Designing a minibinder against an Acinetobacter surface-adhesin E family protein

The target was a surface-adhesin E family protein from the Acinetobacter calcoaceticus/baumannii complex.

Target sequence: MSYQLIKSISDSIVIAPVKTTSVNLGDSNSIGLWQFDCKNKKMMLLSTTTYSISNSKIFSIEEVEFPEEVPAIPNSMANRILEMACVLNYIKNN

Starting binder sequence: QKFIEDNGDYVRMAFVARDDDDDDVVATMYVDFPKKDLKRAAKNGNYPALVKLFRLLLEFNKESFSDDERKALIRLVVKYLGDPSVIKLLQ

Co-folded model of the target and the binder:
């Protein structure tokens, strides 16, 4: 998640890119663009960018047609990612 | 891998997120914090935000922190919060 790429849409809504680095056998990795609701603790995947690890070329950009909010479950890694995006946005704008 | 790096005008912090079920890395977050933003938060008394940031850095990386990385975190806490006793709440 790049601090410079964190964007506030409103006082409580933050958009940030999150790199997913699961174990892969191929030459691809992905970055998800997420919207975080800092007040209601909900998150929503907006798009996924898949790229080549070896040459950094983008394979695809897939927009989510009907994004759905999901709760950031307390004490989960998803909630920690949300809290990080929210605190980074607060410090950036204050 | 270094989780805290001082690079002149900014401090780089790394946050490695792991899946609770299988310990796979699900996200790697890099933050290049301009020192101006950290100094502004400290000057303006935004200490709860700085404490939250440093707590999250510890919570993401606590099982991977070396003694050198713990010392680096303590230096950040002293520099921007001024009171090393806060680090006990983070440990």
């Amino acid at each position: 998640m790049s601090y410079q790429l964190i964007k506030s849409i409103s006082d409580s809504i933050v958009i940030a890119p999150v790199k997913t680095t699961s174990v892969n056998l191929g030459d691809s990795n992905s970055i998800g663009l997420w919207q975080f609701d800092c007040k209601n603790k909900k998150m929503m995947l907006l798009s996924t960018t898949t790229y080549s690890i070896s040459n950094s070329k983008i394979f695809s950009i897939e927009e989510v047609e009907f994004p759905e909010e999901v709760p950031a479950i307390p004490n989960s890694m998803a909630n920690r990612i949300l809290e990080m995006a929210c605190v980074l946005n607060y410090i950036k704008n204050n | 891998q270094k989780f805290i790096e001082d690079n002149g005008d900014y401090v780089r912090m790394a946050f490695v997120a792991r899946d609770d079920d299988d310990d796979d890395v699900v996200a790697t977050m890099y933050v290049d914090f301009p020192k101006k933003d950290l100094k502004r938060a400290a000057k303006n008394g935004n200490y709860p935000a700085l404490v939250k940031l440093f707590r999250l850095l510890l919570e993401f990386n606590k099982e991977s922190f070396s003694d050198d990385e713990r010392k680096a975190l303590i230096r950040l806490v002293v520099k921007y919060l001024g009171d090393p006793s806060v680090i006990k709440l983070l440990q």

Every structure and binding effect described here was predicted by computation, and none was measured.

The first variant, A49W in the binder's second helix, was predicted to weaken binding relative to the starting design. The alanine had rested against Y90 and I91 in a target helix, whereas with tryptophan the binder could not be placed reliably. There was probably too little room for the large ring.

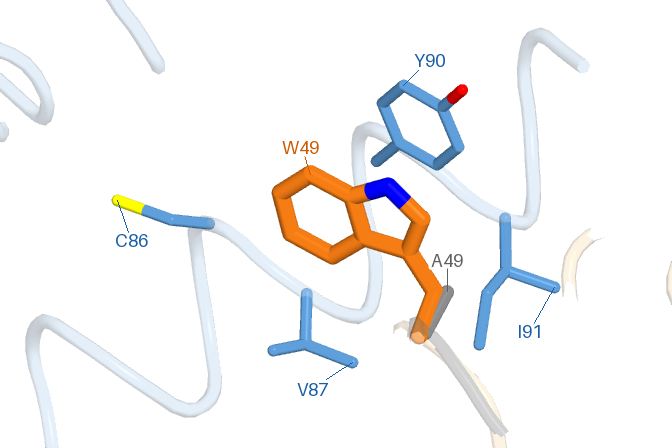
Binder change A49W near target V87, Y90 and I91, with the old side chain in gray, the new one in orange and target residues in blue. In every panel, a dashed line is a polar contact in that particular model; the description keeps to bonds found in a majority of the models.

With F60Y, farther along the same binder helix, predicted affinity decreased. The phenylalanine had touched target R80, I81 and M84, but the tyrosine variant gave no trustworthy complex. Tyrosine adds only a hydroxyl, so the site may have been unable to accommodate a longer ring with a polar tip.

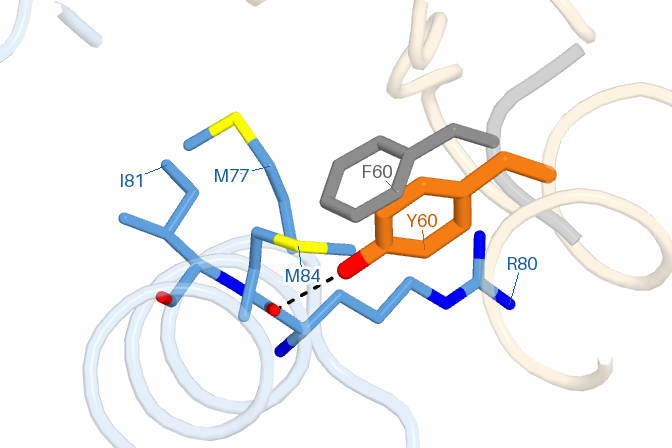
Binder change F60Y beside target M77, R80, I81 and M84.

L53F, also in the second helix, left predicted binding about the same and was not kept. The leucine had contacted target I91, while the phenylalanine lay against target M84 and L88. This looked like an even exchange of hydrophobic contacts.

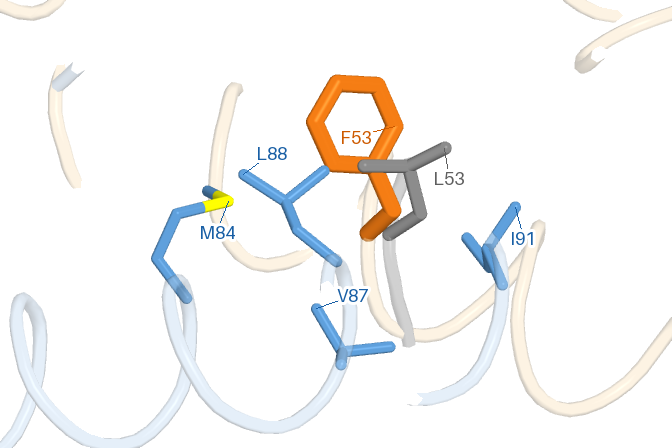
Binder change L53F with target M84, V87, L88 and I91.

At the neighbouring position, K52Y was inferior by the score. The lysine had lain along target E83 and V87 and formed a salt bridge with that glutamate. Tyrosine cannot supply the positive charge, which may have mattered, although the variant's binding mode was too uncertain to confirm it.

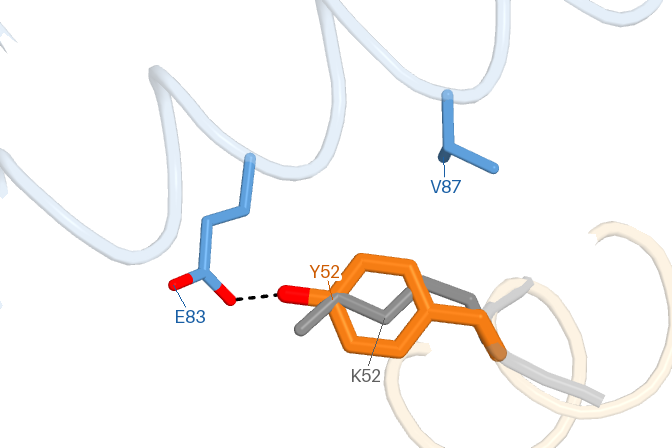
Binder change K52Y next to target E83 and V87.

R40E, in the binder's first helix, was predicted to weaken binding greatly. The arginine had hydrogen-bonded to the backbone of target I91, K92 and N94, and no dependable complex emerged with glutamate. The end of a helix exposes carbonyl oxygens, which suit a positively charged hydrogen-bond donor and would be expected to repel a carboxylate.

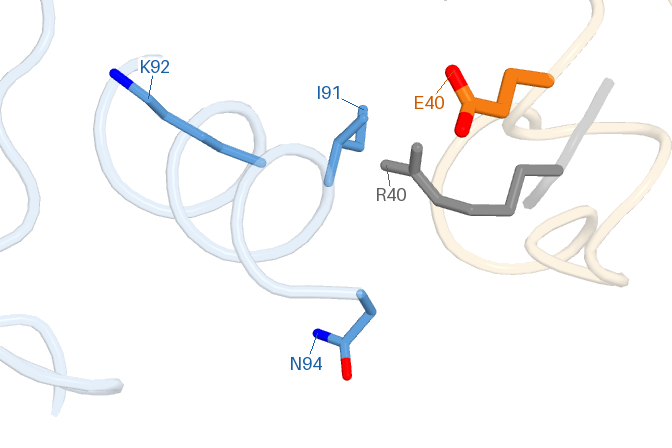
Binder change R40E near target I91, K92 and N94.

The neutral replacement R40Q also decreased predicted affinity, though less severely. Glutamine made no lasting contact with the target, perhaps because it was too short to reach the backbone that arginine had bound. Elsewhere, binder V31 traded target Y3 for M84, while binder L53 and F60 lost their contacts with target I91 and M84, respectively.

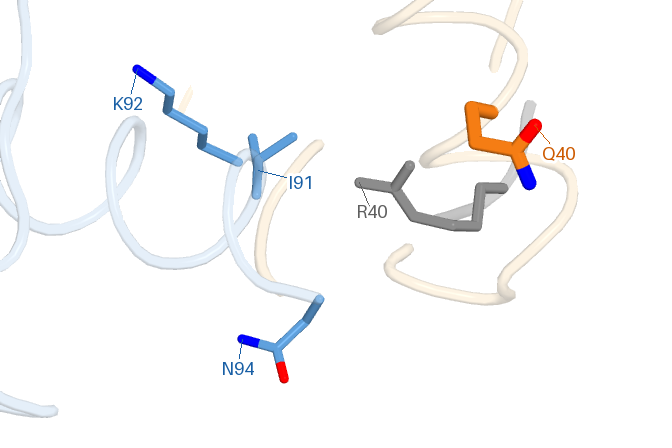
Binder change R40Q with target I91, K92 and N94.

Predicted binding was weaker with R40I as well. An isoleucine side chain cannot reproduce arginine's hydrogen bonds to the target backbone, and the variant had no well-defined position on the target. Together, the replacements suggested that this site favored a long, positively charged donor.

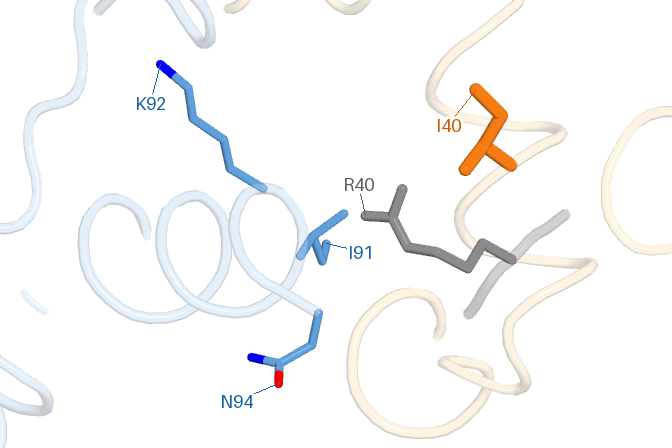
Binder change R40I beside target I91, K92 and N94.

L57Q, in the second helix, was inferior by the score to the starting design, which was still the running best. Neither side chain touched the target consistently, but binder A49 lost its contact with target I91, and binder K62 came close to the like-charged target R80. The effect may have been indirect, with the polar glutamine disturbing how the binder helix sat.

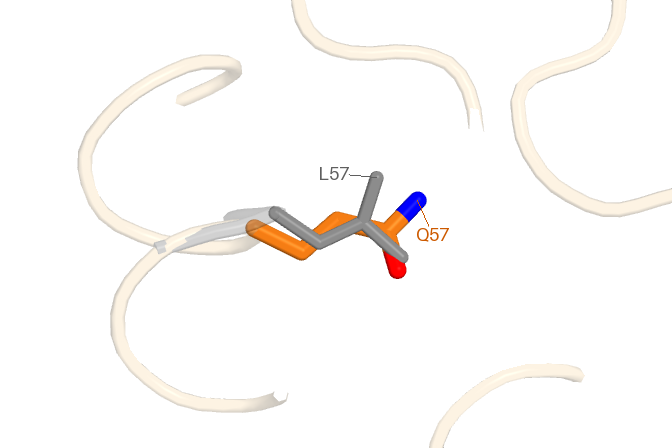
Binder change L57Q, with no target residue near enough to be drawn.

With L50P, predicted affinity decreased sharply. The leucine had only grazed target I91, so that contact was unlikely to explain the result or the failure to find a reliable complex. Proline lacks the backbone NH used in helical hydrogen bonding and probably distorted the binder's second helix.

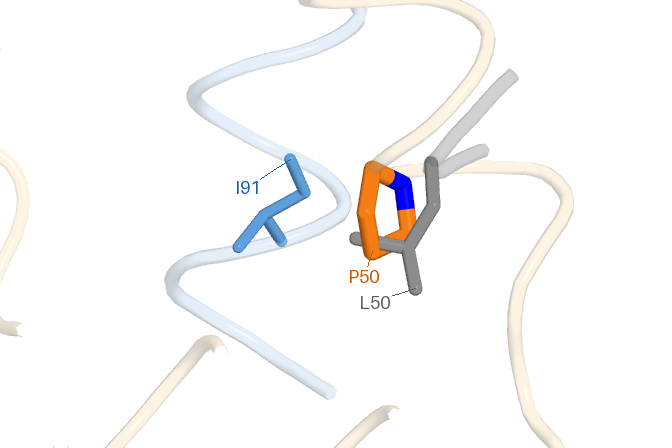
Binder change L50P near target I91.

F60N was predicted to strengthen binding, and this variant became the running best. Where phenylalanine had pressed against target R80, I81 and M84, asparagine only brushed R80. The gains appeared in the binder's third strand, where T28 formed a backbone hydrogen bond with target K19, M29 reached target A85, and V31 reached target I6. Binder V31, F33 and P34 meanwhile let go of target Y3. Removing the ring plausibly allowed the binder to settle into better strand pairing with the target.

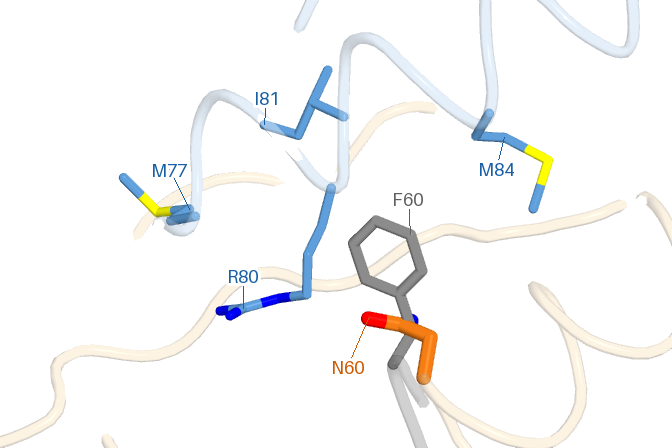
Binder change F60N with target M77, R80, I81 and M84.

On that new background, N60W made predicted binding much weaker. The tryptophan lay against target M77, R80 and I81, far more local contact than asparagine had made, but the binder shifted. Although contacts with target M1 and Y3 returned, the backbone bond from binder T28 to target K19 disappeared, along with the contacts of binder V26 with target M77 and binder M29 with target A85. This supported the idea that a bulky ring here came at the expense of the fit elsewhere.

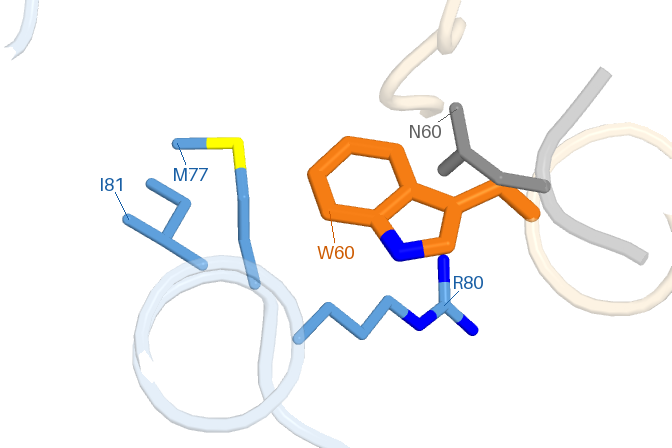
Binder change N60W beside target M77, R80 and I81.

A49T was far inferior by the score to the running best. The alanine had still been tucked against target Y90 and I91, and threonine left no convincing bound arrangement. Threonine is only modestly larger, but it is polar, branched near the backbone and less suited to a helix. Taken with the tryptophan result, this pointed to a tight space best filled by a small side chain.

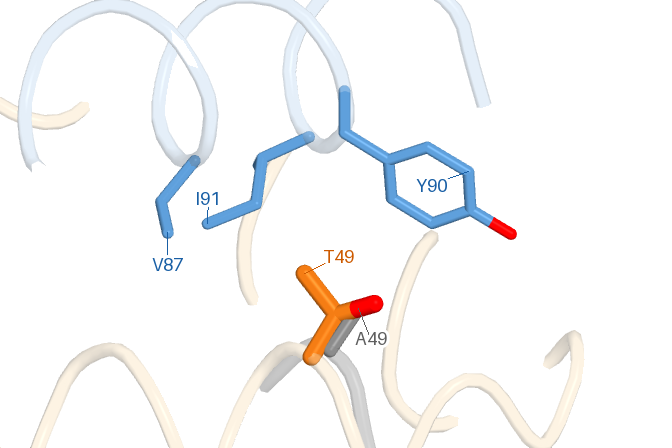
Binder change A49T near target V87, Y90 and I91.

Predicted affinity increased with V25N, in the binder's third strand, and the change was carried forward with F60N as the running best. The valine had had no consistent partner, whereas asparagine hydrogen-bonded to S22 in a target strand. Binder A17 also gained contacts with target R80 and I81, and the backbone of binder R18 bonded to target R80. In exchange, binder V26 lost target M77, and binder V31 lost target I6 and L88. The new polar contact may have helped anchor this end of the paired strands.

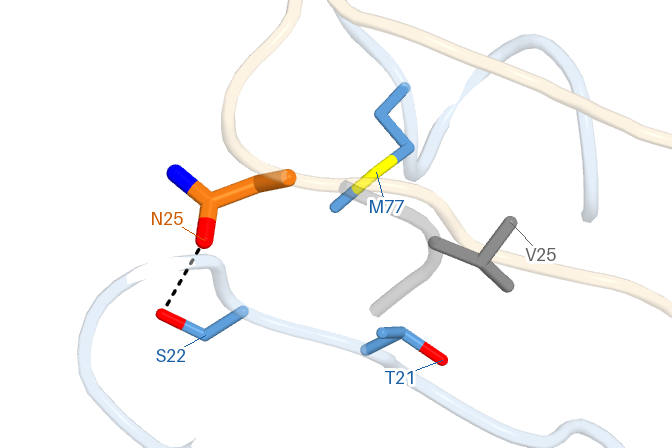
Binder change V25N with target T21, S22 and M77, the old binder being overlaid on the new pose.

D37W, in the first helix, left predicted affinity essentially unchanged and was not adopted. Both aspartate and tryptophan leaned on target K92, while binder V31 swapped target P17 for I6. The site apparently had room for a large ring but offered it no advantage.

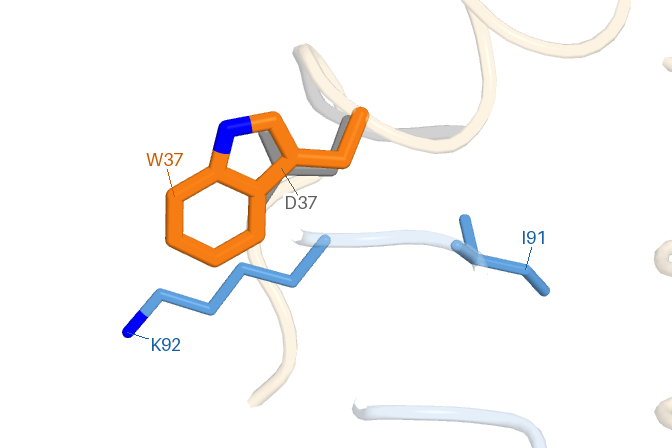
Binder change D37W next to target I91 and K92.

K52F was about level by the score, so the running best kept its lysine. Both side chains contacted target V87, and in this background the lysine no longer had its salt bridge to target E83. That could explain why a ring was tolerated here when K52Y had fared worse, but the two variants differed in both background and hydroxyl group, so the cause was not isolated.

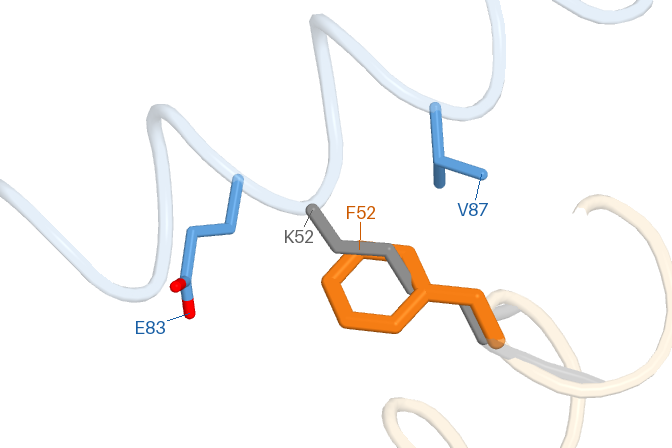
Binder change K52F with target E83 and V87.

M29E, in the third strand, was predicted to weaken binding severely. The methionine had nestled between A16 in a target strand and I81, M84 and A85 in the target helix. The glutamate variant could not be positioned with confidence, probably reflecting the cost of burying a charge among nonpolar side chains.

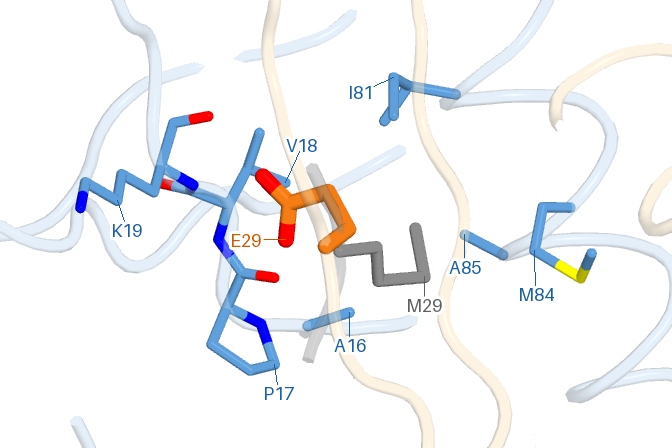
Binder change M29E overlaid on the earlier design's pose, with target residues including A16, I81, M84 and A85.

Predicted binding was weaker with A17Q, in the binder's second strand. Glutamine touched target M77, R80 and I81 just as alanine had, but polar links elsewhere disappeared: binder D19 to the backbone of target M77, the salt bridge from binder D20 to target R80, and binder N25 to target S22. New contacts of binder M13 with target L88 and binder V31 with target I6 and L88 did not make up the difference. The longer side chain may have nudged the adjoining binder loop out of place.

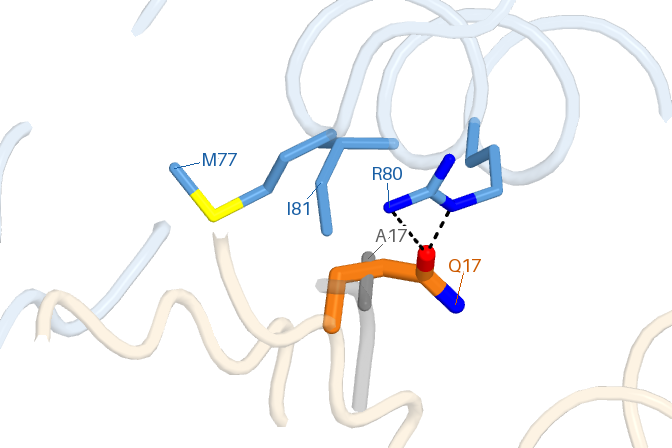
Binder change A17Q beside target M77, R80 and I81.

V26R, in the third strand, made no appreciable difference to predicted binding and was not retained. Valine and arginine formed the same backbone hydrogen bond with target T21. Because that interaction ran through the main chain, the identity of the side chain probably mattered little.

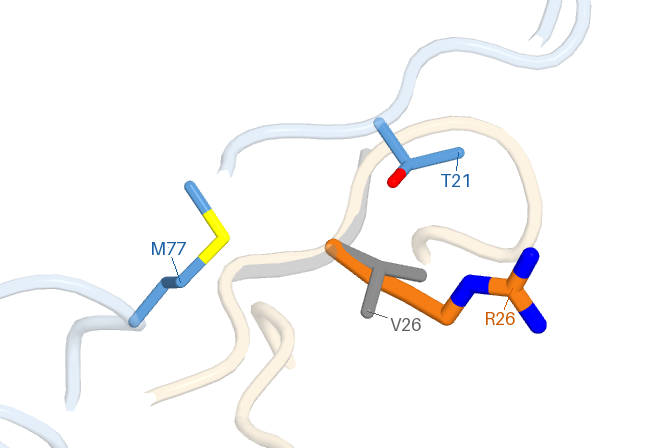
Binder change V26R near target T21 and M77.

With M29R, predicted affinity decreased greatly. Arginine stayed in touch with target I81 but gave up A16, M84 and A85 for target V18, T20 and M77. Among other rearrangements, binder V26 gained a backbone bond to target V23, suggesting that the strand pairing had slipped, and binder A17 lost target R80 and I81. As with glutamate, the likely problem was a charged group that did not suit the methionine's nonpolar pocket.

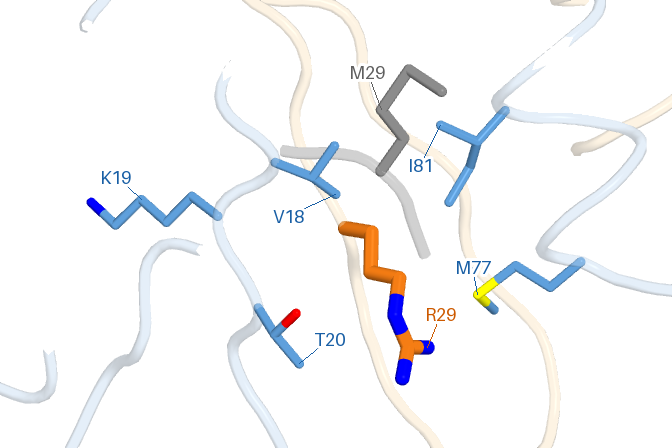
Binder change M29R with target V18, K19, T20, M77 and I81, the old binder being overlaid on the new pose.

The best design overall carried V25N and F60N. It was far superior to the starting design by the score, and its interface was predicted with confidence.

Final binder sequence: QKFIEDNGDYVRMAFVARDDDDDDNVATMYVDFPKKDLKRAAKNGNYPALVKLFRLLLENNKESFSDDERKALIRLVVKYLGDPSVIKLLQ

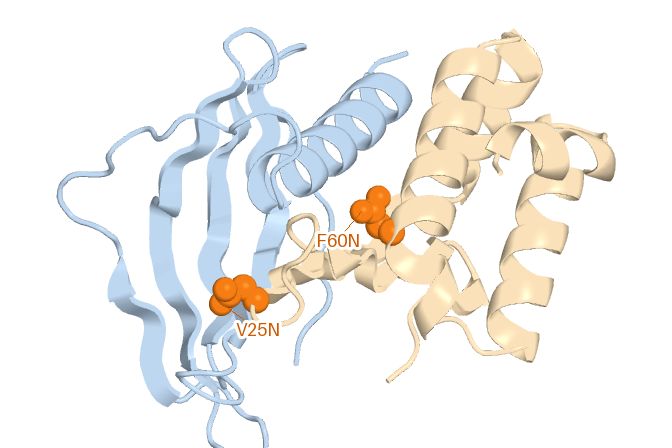
The whole final complex, with the target in pale blue, the binder in pale orange and the side chains changed by V25N and F60N as orange spheres.

The predictions favored a binder that covered the nonpolar face of the target helix running from M77 to N93. In the final model, binder F15, F33, L53, L56 and L57 supplied hydrophobic side chains to a surface that included target I81, M84, V87, L88 and I91. Binder position 29 did best with its nonpolar methionine, and positions 17 and 49 with small alanines. At the end of the target helix, binder R40 offered hydrogen bonds to the backbone, and it outperformed every replacement tried.

They also favored pairing the binder's third strand with the target, through backbone bonds from binder V26, T28, Y30 and D32 to target T21, K19 and Q4. Asparagine was preferred at binder position 25, where it bonded to target S22, and at position 60, where a smaller side chain seemed to let the strands meet. Binder positions 26, 37 and 53 tolerated the larger residues tried without predicted gain, as did position 52 with phenylalanine. The things to avoid, by these predictions, were a charge of either sign at binder position 29, aromatic bulk at 60, larger side chains at 17 or 49, loss of the arginine at 40, proline at 50 and a polar glutamine at 57.